# Side-chain replacements in a minibinder against a DUF4873 protein

The target was a DUF4873 domain-containing protein from Actinomycetes.

Target sequence: MSDDDEGYRGPAELVVDGETLAVEVLLDARHEPFDGRMHWSGRVLAHPRLTELLGTGGGRAEVRTPGHSAVGALSEPDPWDRFRITGTGPPPFPLDDPPPPASD

Starting minibinder sequence: SHYYEVILPRKGRNSIVFTMKVEEVDGVILPEILNAKVIPDANAKGPYPSDEAAFNYVVDIFKDATSEEIRDFLRKARKNGLLRRLAKQQ

Structure prediction before any mutation:
Amino acid sequence: MSDDDEGYRGPAELVVDGETLAVEVLLDARHEPFDGRMHWSGRVLAHPRLTELLGTGGGRAEVRTPGHSAVGALSEPDPWDRFRITGTGPPPFPLDDPPPPASD
Amino acid sequence: SHYYEVILPRKGRNSIVFTMKVEEVDGVILPEILNAKVIPDANAKGPYPSDEAAFNYVVDIFKDATSEEIRDFLRKARKNGLLRRLAKQQ
């Protein structure tokens, strides 16, 4: 996949309100031309402790996968109790780099 | 295709009423959100969101939903009196 359409589905650690939760995430990232930054977003799949901590509210959370981390904003869960998370900058998961022309 | 008018309750926020077209092909649910409107609610926090924001929110929550999740959502909405089948597309 290209840099503009990179994704991640799998385990992550979510650090929220001082607690570290083992979660599954479904994330993607895209480069936005309007601000020249990577934007990443997706869902933290249902986790009972997260629902207990946040209810329907939101907050900042750190997402960690092996070798990667980033802080994002959690917002209202969907009908399946999956919290939306969004962020800007390098995403908290590895990007599949296309084979770019060498900048030698 | 089946067309539904659905009410999506949102705790602490305005509920959204939307029209959903549902097509099933080989067991796969293909949803399409046709419109959305915000329902007034005196208990909702903050300013009244736009109908466009409500539409985008509903599109977003179904974007990543599996066919099983969509079926479950519709079943629960019907059970709770939050779903009405529309007679035909207008």

All structures and outcomes here were computed, and none has been confirmed by experiment.

## Step 1: Ile70Leu

Ile70, in the binder's second helix, only grazed the target's Trp80. Replacing it with leucine gave a poorer predicted binder, so the starting design remained the parent, the best design so far. The variant could not be placed reliably on the target. Leucine is the same size but branches differently, which may have disturbed the packing near Trp80.

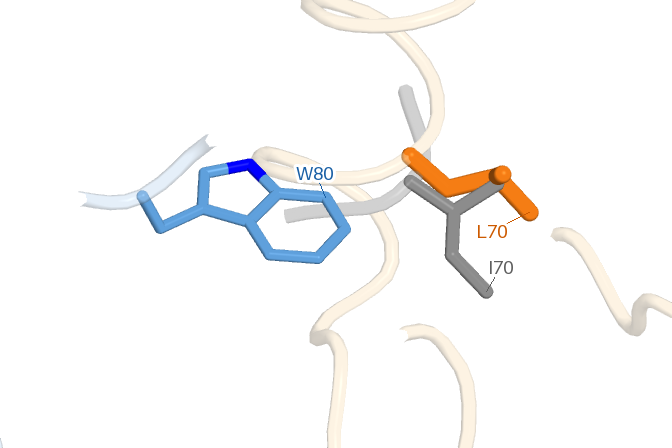
Ile70Leu beside the target's Trp80, with the old side chain in gray, the new one in orange and target residues in blue. Here and below, any dashes link polar atoms that lie close in one sampled model; the discussion ignores those that don't recur across predictions.

## Step 2: Ile70Arg

The same isoleucine at the edge of the target's Trp80 became arginine. This ranked far worse than the parent and was dropped. No trustworthy binding geometry emerged, but a long, charged side chain plausibly fitted badly in a space suited to a compact, nonpolar one.

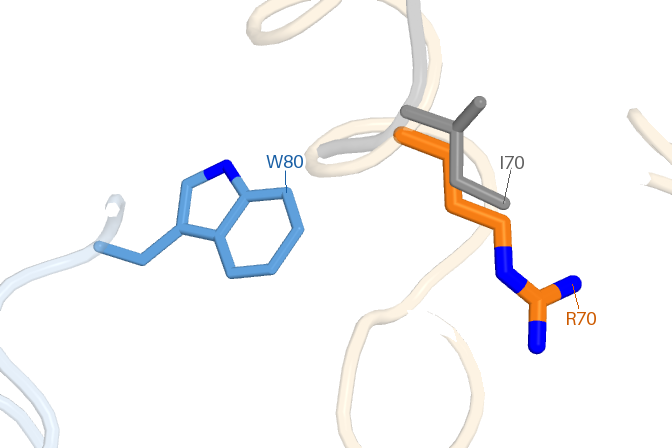
Ile70Arg overlaid on the parent's pose, near the target's Trp80.

## Step 3: Asp60Arg

Arginine replaced Asp60 in the binder's first helix, which formed salt bridges with the target's Arg43 and Arg84 and rested against the latter. The modelled interaction got much weaker, and aspartate stayed. The new contacts were uncertain, but repulsion is a likely cause, since a positive charge now stood where the target's arginines had found a negative partner.

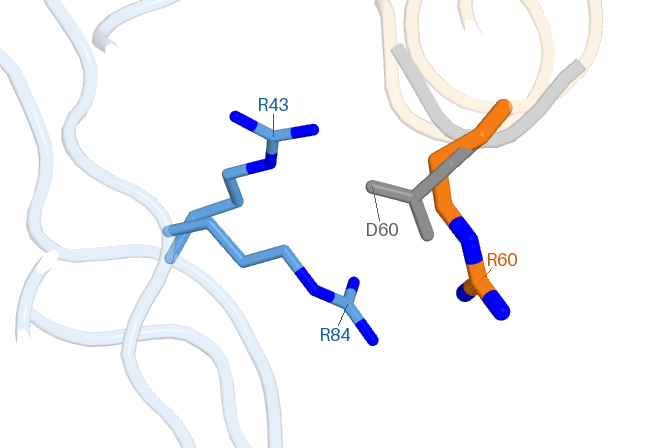
Asp60Arg with the target's Arg43 and Arg84.

## Step 4: Ile61Lys/Glu69Arg

Two binder positions received positive charges. Ile61, in the first helix, had lain against the target's Asp78 and Pro79. Glu69, in the second, had met the target's Trp80 through packing and a backbone hydrogen bond, and its Arg82 through a salt bridge.

The pair was predicted to be very harmful and was discarded. The complex was too uncertain to interpret. Lost nonpolar packing at position 61 or repulsion between Arg69 and the target's Arg82 could each have contributed.

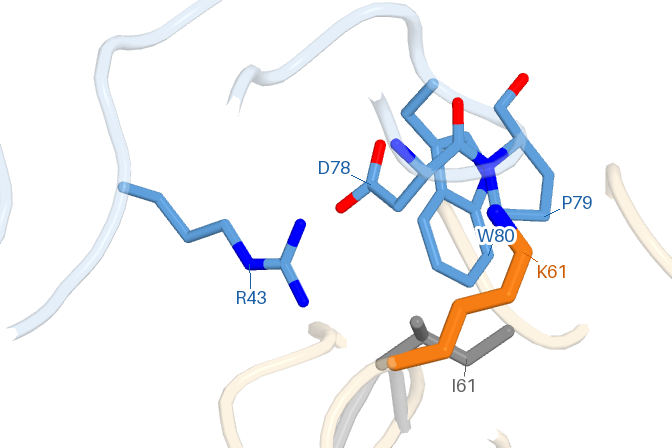
Ile61Lys superimposed on the parent's pose, with the target's Arg43, Asp78, Pro79 and Trp80.

## Step 5: Phe62Tyr/Glu69Trp

Phe62, a first-helix residue touching the target's Trp80, became tyrosine, while Glu69, the partner of the target's Trp80 and Arg82, became tryptophan. The result was a much poorer predicted binder and was not kept. It had no dependable placement on the target. Both side chains grew, so crowding around Trp80 is possible, as is a cost for depriving Arg82 of its partner.

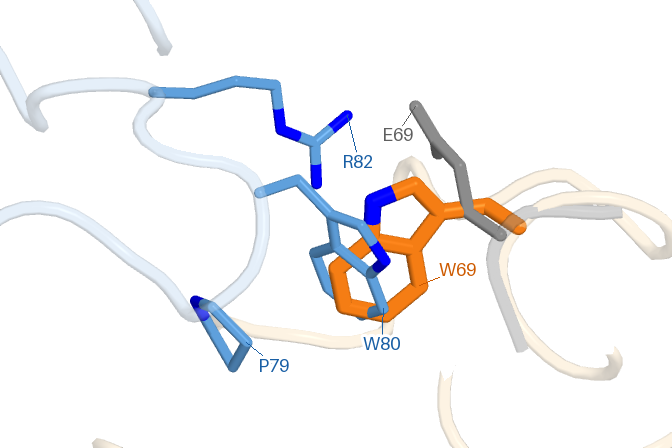
Glu69Trp laid over the parent's pose, with the target's Pro79, Trp80 and Arg82.

## Step 6: Tyr57His/Phe73Ile

Histidine replaced Tyr57 in the first helix, which leaned on the target's Glu76 and hydrogen-bonded to it and to the Pro77 backbone. Isoleucine replaced Phe73 in the second helix, which covered the target's Pro79 and Trp80.

Together they ranked far worse, leaving the parent in place. With the binding geometry unresolved, the loss could not be assigned to either replacement. Shrinking both side chains at once may have removed too much support along this stretch of the target.

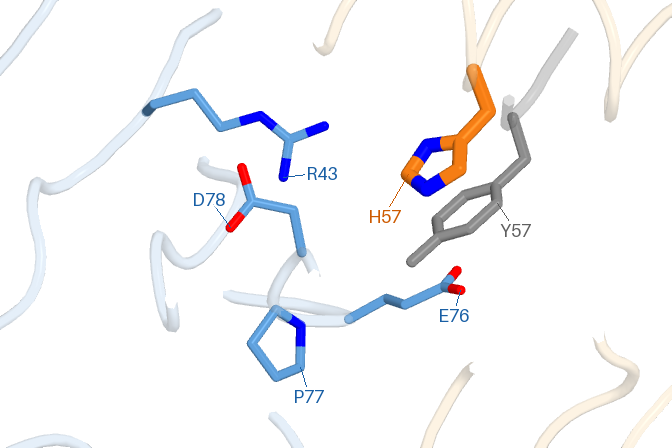
Tyr57His with the target's Arg43, Glu76, Pro77 and Asp78.

## Step 7: Phe62Trp

The binder's Phe62, nestled against the target's Trp80, was enlarged to tryptophan. The modelled interaction weakened, so phenylalanine was retained. The new ring's contacts could not be established, though it may simply have been too bulky for the space.

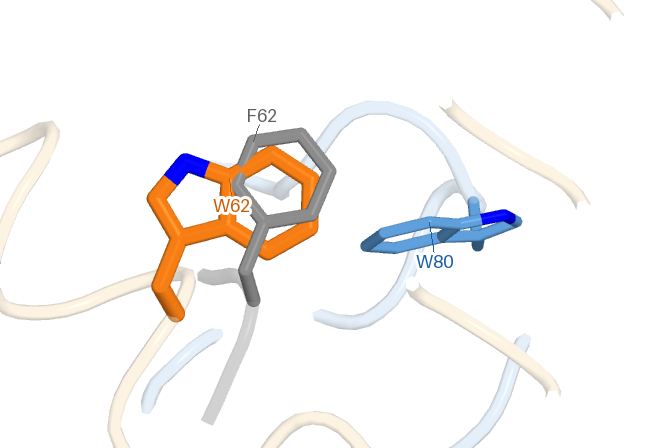
Phe62Trp next to the target's Trp80.

## Step 8: Phe73Val

Valine took the place of the binder's Phe73, whose ring lay on the target's Pro79 and Trp80. This was predicted to be very harmful and was set aside. No clear bound arrangement was found. Valine is nonpolar but short, and perhaps could not reach far enough to maintain the packing.

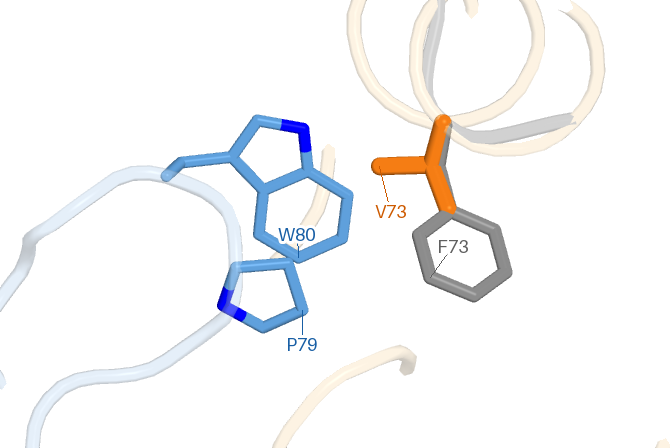
Phe73Val overlaid on the parent's pose, with the target's Pro79 and Trp80.

## Step 9: Asp64Trp

Asp64, at the end of the binder's first helix, touched the target's Leu26 and made a backbone hydrogen bond with its Arg82. With tryptophan there, the design was a better predicted binder and became the parent.

Trp64 spread across the target's Leu26, Leu27, Asp28, Gly42 and Arg43, all in strands. Glycine has no side chain, so Gly42 probably left room for a broad ring to settle on the sheet. That added packing apparently outweighed the loss of the backbone hydrogen bond between the binder's Glu69 and the target's Trp80.

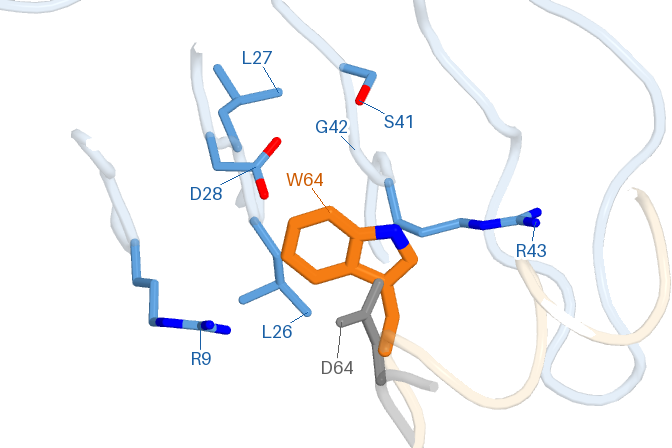
Asp64Trp with the target's Arg9, Leu26, Leu27, Asp28, Ser41, Gly42 and Arg43.

## Step 10: Gly12Asp/Glu69Gln

Gly12, a binder loop residue with no lasting target contact, became aspartate. Glu69, still against the target's Trp80 and salt-bridged to its Arg82, became glutamine. The modelled interaction got stronger, and both replacements joined Trp64 in the parent.

Asp12 just brushed the target's Thr56. Gln69 stayed on Trp80 and hydrogen-bonded to Arg82, while the binder's Ile61 and Trp64 gained backbone hydrogen bonds with that same arginine. A neutral amide may have let Arg82 settle closer to the binder's backbone, but neither replacement was tested alone.

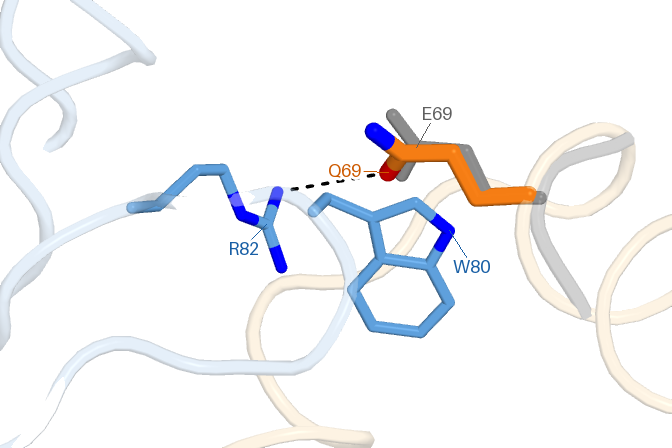
Glu69Gln with the target's Trp80 and Arg82.

## Step 11: Arg13Glu/Ala65Leu

Both replacements fell in binder loops. Arg13 had hydrogen-bonded to the target's Thr56 and lain against its Glu76 in a salt bridge, while Ala65 had touched the target's Trp80. The variant ranked far worse and was dropped.

Glu13 made no consistent contact, plausibly because Glu76 repelled it. Leu65 still reached Trp80, but the binder's Ile61, Phe62 and Gln69 lost their respective interactions with the target's Pro79, Trp80 and Arg82. Leucine may have wedged that region apart, although its effect could not be separated from the charge reversal.

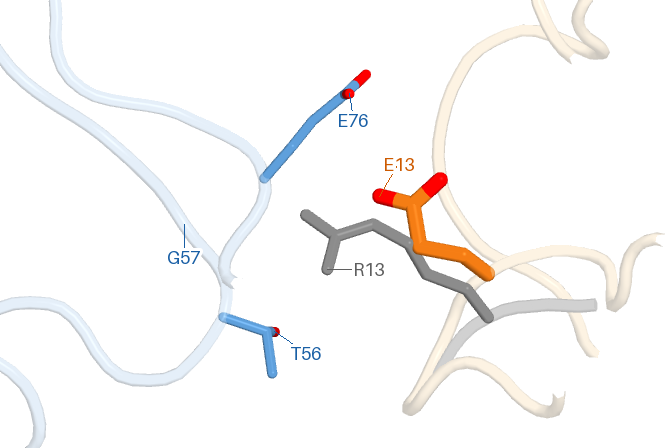
Arg13Glu with the target's Thr56, Gly57 and Glu76.

## Step 12: Tyr48Pro

Proline replaced Tyr48, a binder loop residue that did not steadily engage the target. The replacement was predicted to be harmless but offered no gain, and was not carried forward. Pro48 also stayed clear of the target, which probably explains why so different a side chain mattered so little.

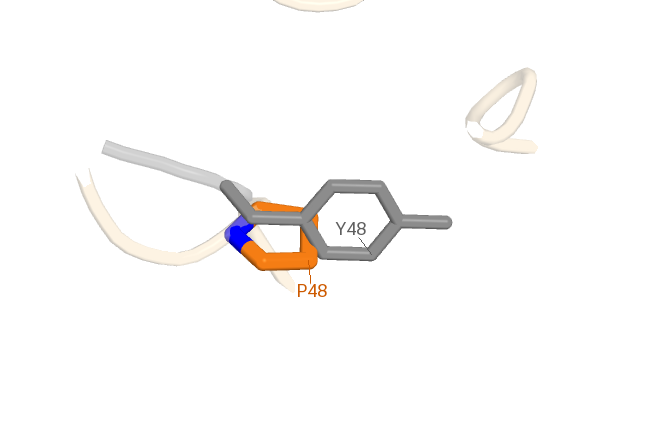
Tyr48Pro, with no target residue near enough to be drawn.

## Step 13: Tyr57Met

The binder's Tyr57, resting on the target's Glu76 and hydrogen-bonded to its Pro77 backbone, became methionine. This design ranked better and took over as the parent.

Met57 made only glancing contact with Glu76. Elsewhere in the binder, Ile61 gained packing against the target's Trp80 but lost its backbone hydrogen bond with Arg82, and Arg13 stopped packing against Glu76. These contacts do not clearly explain the gain. Possibly the flexible methionine let the helix sit more comfortably against the target's Pro79–Trp80 loop.

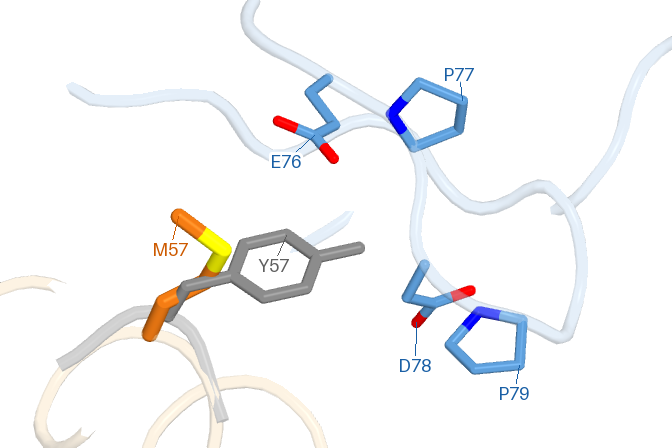
Tyr57Met with the target's Glu76, Pro77, Asp78 and Pro79.

## Step 14: Asp60Trp

Tryptophan replaced the binder's Asp60, which still bridged the target's Arg43 and Arg84. The modelled interaction became far weaker, and the parent was unchanged.

Trp60 lay against the target's Asp28, Ser41 and Gly42, but the salt bridges were gone. A backbone hydrogen bond with the target's Arg82 shifted from the binder's Trp64 to Ile61, and the binder's Lys11 left the target's Thr56. Taken with Asp60Arg, this suggests that negative charge mattered more here than added surface.

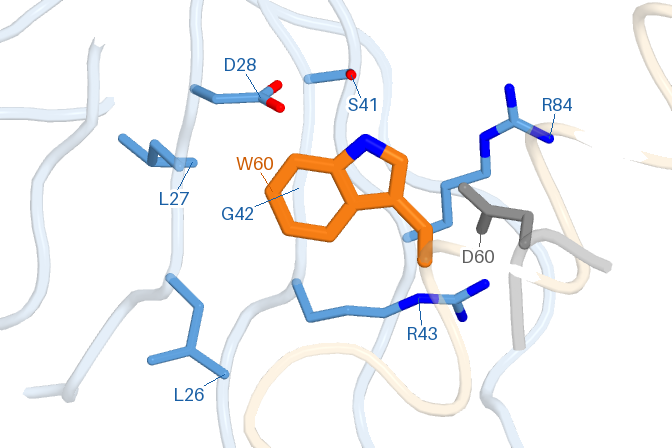
Asp60Trp with the target's Leu26, Leu27, Asp28, Ser41, Gly42, Arg43 and Arg84.

## Step 15: Arg10Tyr

Arg10, a binder loop residue salt-bridged to the target's Glu76, was changed to tyrosine. That made a much poorer predicted binder, which was discarded.

Tyr10 scarcely reached Glu76. The binder's Arg13 also lost its salt bridge to that glutamate, and Lys11 came away from the target's Thr56. Arg10 may therefore have been holding the whole loop in position through its charge pairing.

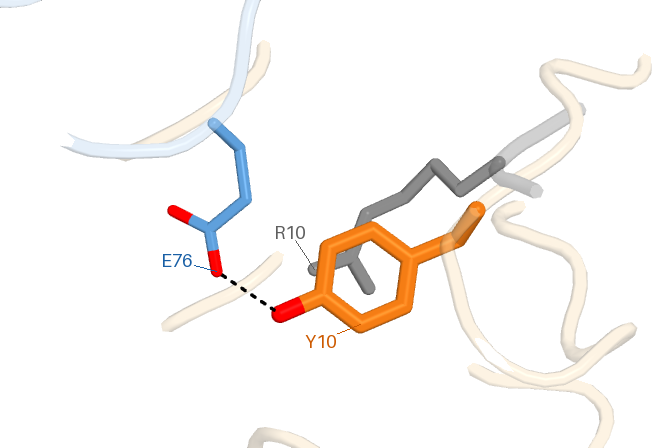
Arg10Tyr beside the target's Glu76.

## Step 16: Leu8Asn/Phe62Tyr

Leu8, in the binder's first strand and against the target's Pro79, became asparagine, while Phe62, against the target's Trp80, became tyrosine. The combination was predicted to be very harmful, and neither replacement was kept.

Asn8 had only faint contact with Pro79. Tyr62 remained on Trp80, but the binder's Ile61 lost its hold there. Both replacements added polarity to a nonpolar cluster, a likely cost. As in step 5, Phe62Tyr came with a second replacement, so its own share was unknown.

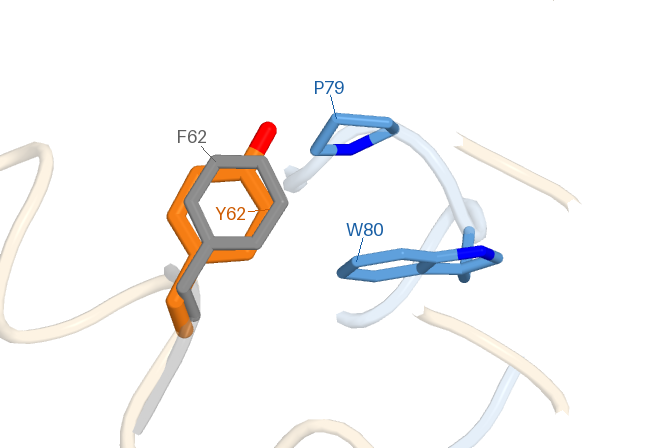
Phe62Tyr with the target's Pro79 and Trp80.

## Step 17: Gln69Trp

In the parent, Gln69 lay against the target's Trp80, made a backbone hydrogen bond with it, and hydrogen-bonded to the target's Arg82. Tryptophan at this position ranked far worse, so glutamine stayed.

Trp69 pressed against both target residues but hydrogen-bonded to neither. The position appeared to need a hydrogen-bond acceptor for Arg82, which glutamate and glutamine side chains offer and those of tryptophan and arginine lack.

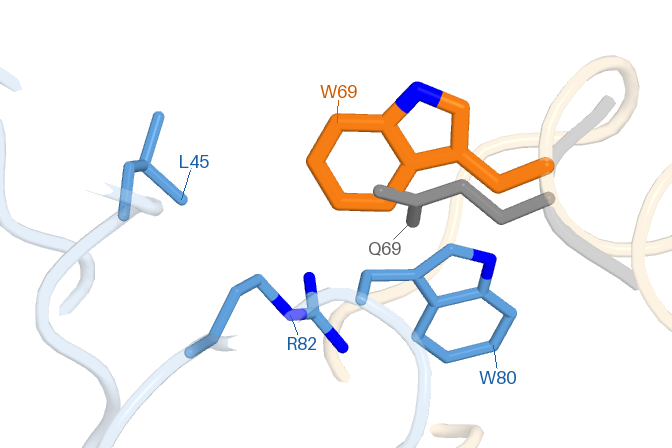
Gln69Trp with the target's Leu45, Trp80 and Arg82.

## Step 18: Phe73Ile

Isoleucine alone replaced the binder's Phe73, which sat on the target's Pro79 and Trp80. The modelled interaction was about as strong as before, and the parent kept phenylalanine.

Ile73 preserved both contacts, although the binder's Phe62 slipped off Trp80. Isoleucine is a carbon larger than valine and may have filled just enough space. The result also casts suspicion on histidine, or the pairing, in step 6, though steps 6 and 8 both used an earlier parent.

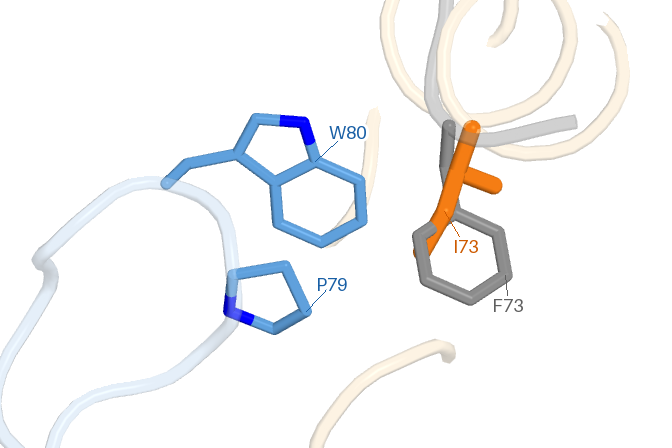
Phe73Ile with the target's Pro79 and Trp80.

## Step 19: Lys11Asn

Lys11, a binder loop residue leaning on the target's Thr56, became asparagine. The variant ranked about level with the parent and was not adopted.

Asn11 also rested on Thr56, suggesting that this contact did not need a positive charge. The binder's Arg13 regained packing with the target's Glu76, and Ile61 its backbone hydrogen bond with the target's Arg82, without evident benefit.

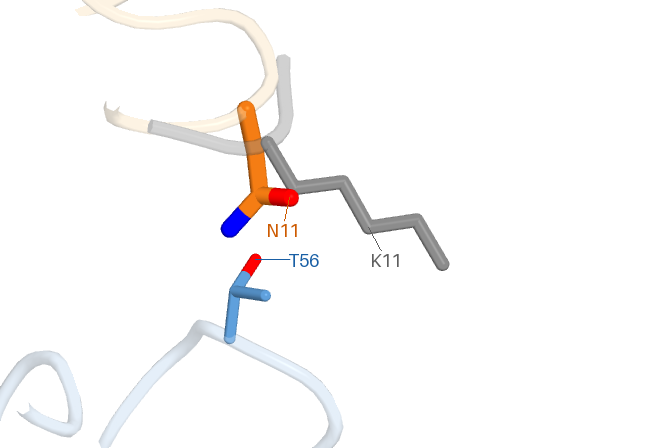
Lys11Asn beside the target's Thr56.

## The final design: Gly12Asp/Tyr57Met/Asp64Trp/Glu69Gln

The best design overall came from step 13. With four replacements, it was a far better predicted binder than the starting design, and its interface was modelled with confidence.

Final sequence: SHYYEVILPRKDRNSIVFTMKVEEVDGVILPEILNAKVIPDANAKGPYPSDEAAFNMVVDIFKWATSEQIRDFLRKARKNGLLRRLAKQQ

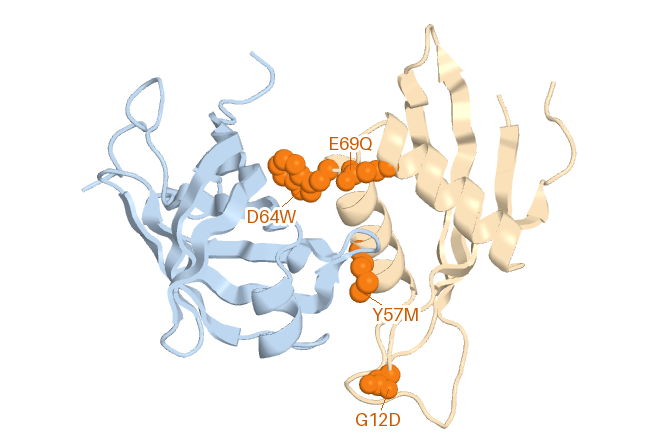
The whole final complex, with the target in pale blue, the binder in pale orange and the side chains that differ from the start as orange spheres.

## What this target wants from a binder

The predictions favored a snug, nonpolar cradle for the target's Pro79 and Trp80, built from the binder's Leu8, Ile61, Phe62, Ala65 and Phe73, with isoleucine nearby at position 70. Isoleucine was tolerated at 73 in the final design, whereas valine fared badly in the starting one. Variants that added bulk, polarity or charge to this cluster ranked worse, although many carried two replacements.

Around the cradle, the predictions favored tryptophan at binder position 64 to cover the target's strands near Leu26 and Gly42, and methionine over tyrosine at 57. Position 69 did best with a hydrogen-bond acceptor, such as glutamine, facing the target's Arg82.

They also favored matched charges: the binder's Asp60 against the target's Arg43 and Arg84, and its Arg10 and Arg13 against the target's Glu76. The binder's Lys63 paired with the target's Asp28 as well, but was never varied. The moves to avoid were reversing these charges and trading an engaged polar side chain for an aromatic ring. Tryptophan was predicted to be helpful only where it added packing without costing a salt bridge or side-chain hydrogen bond.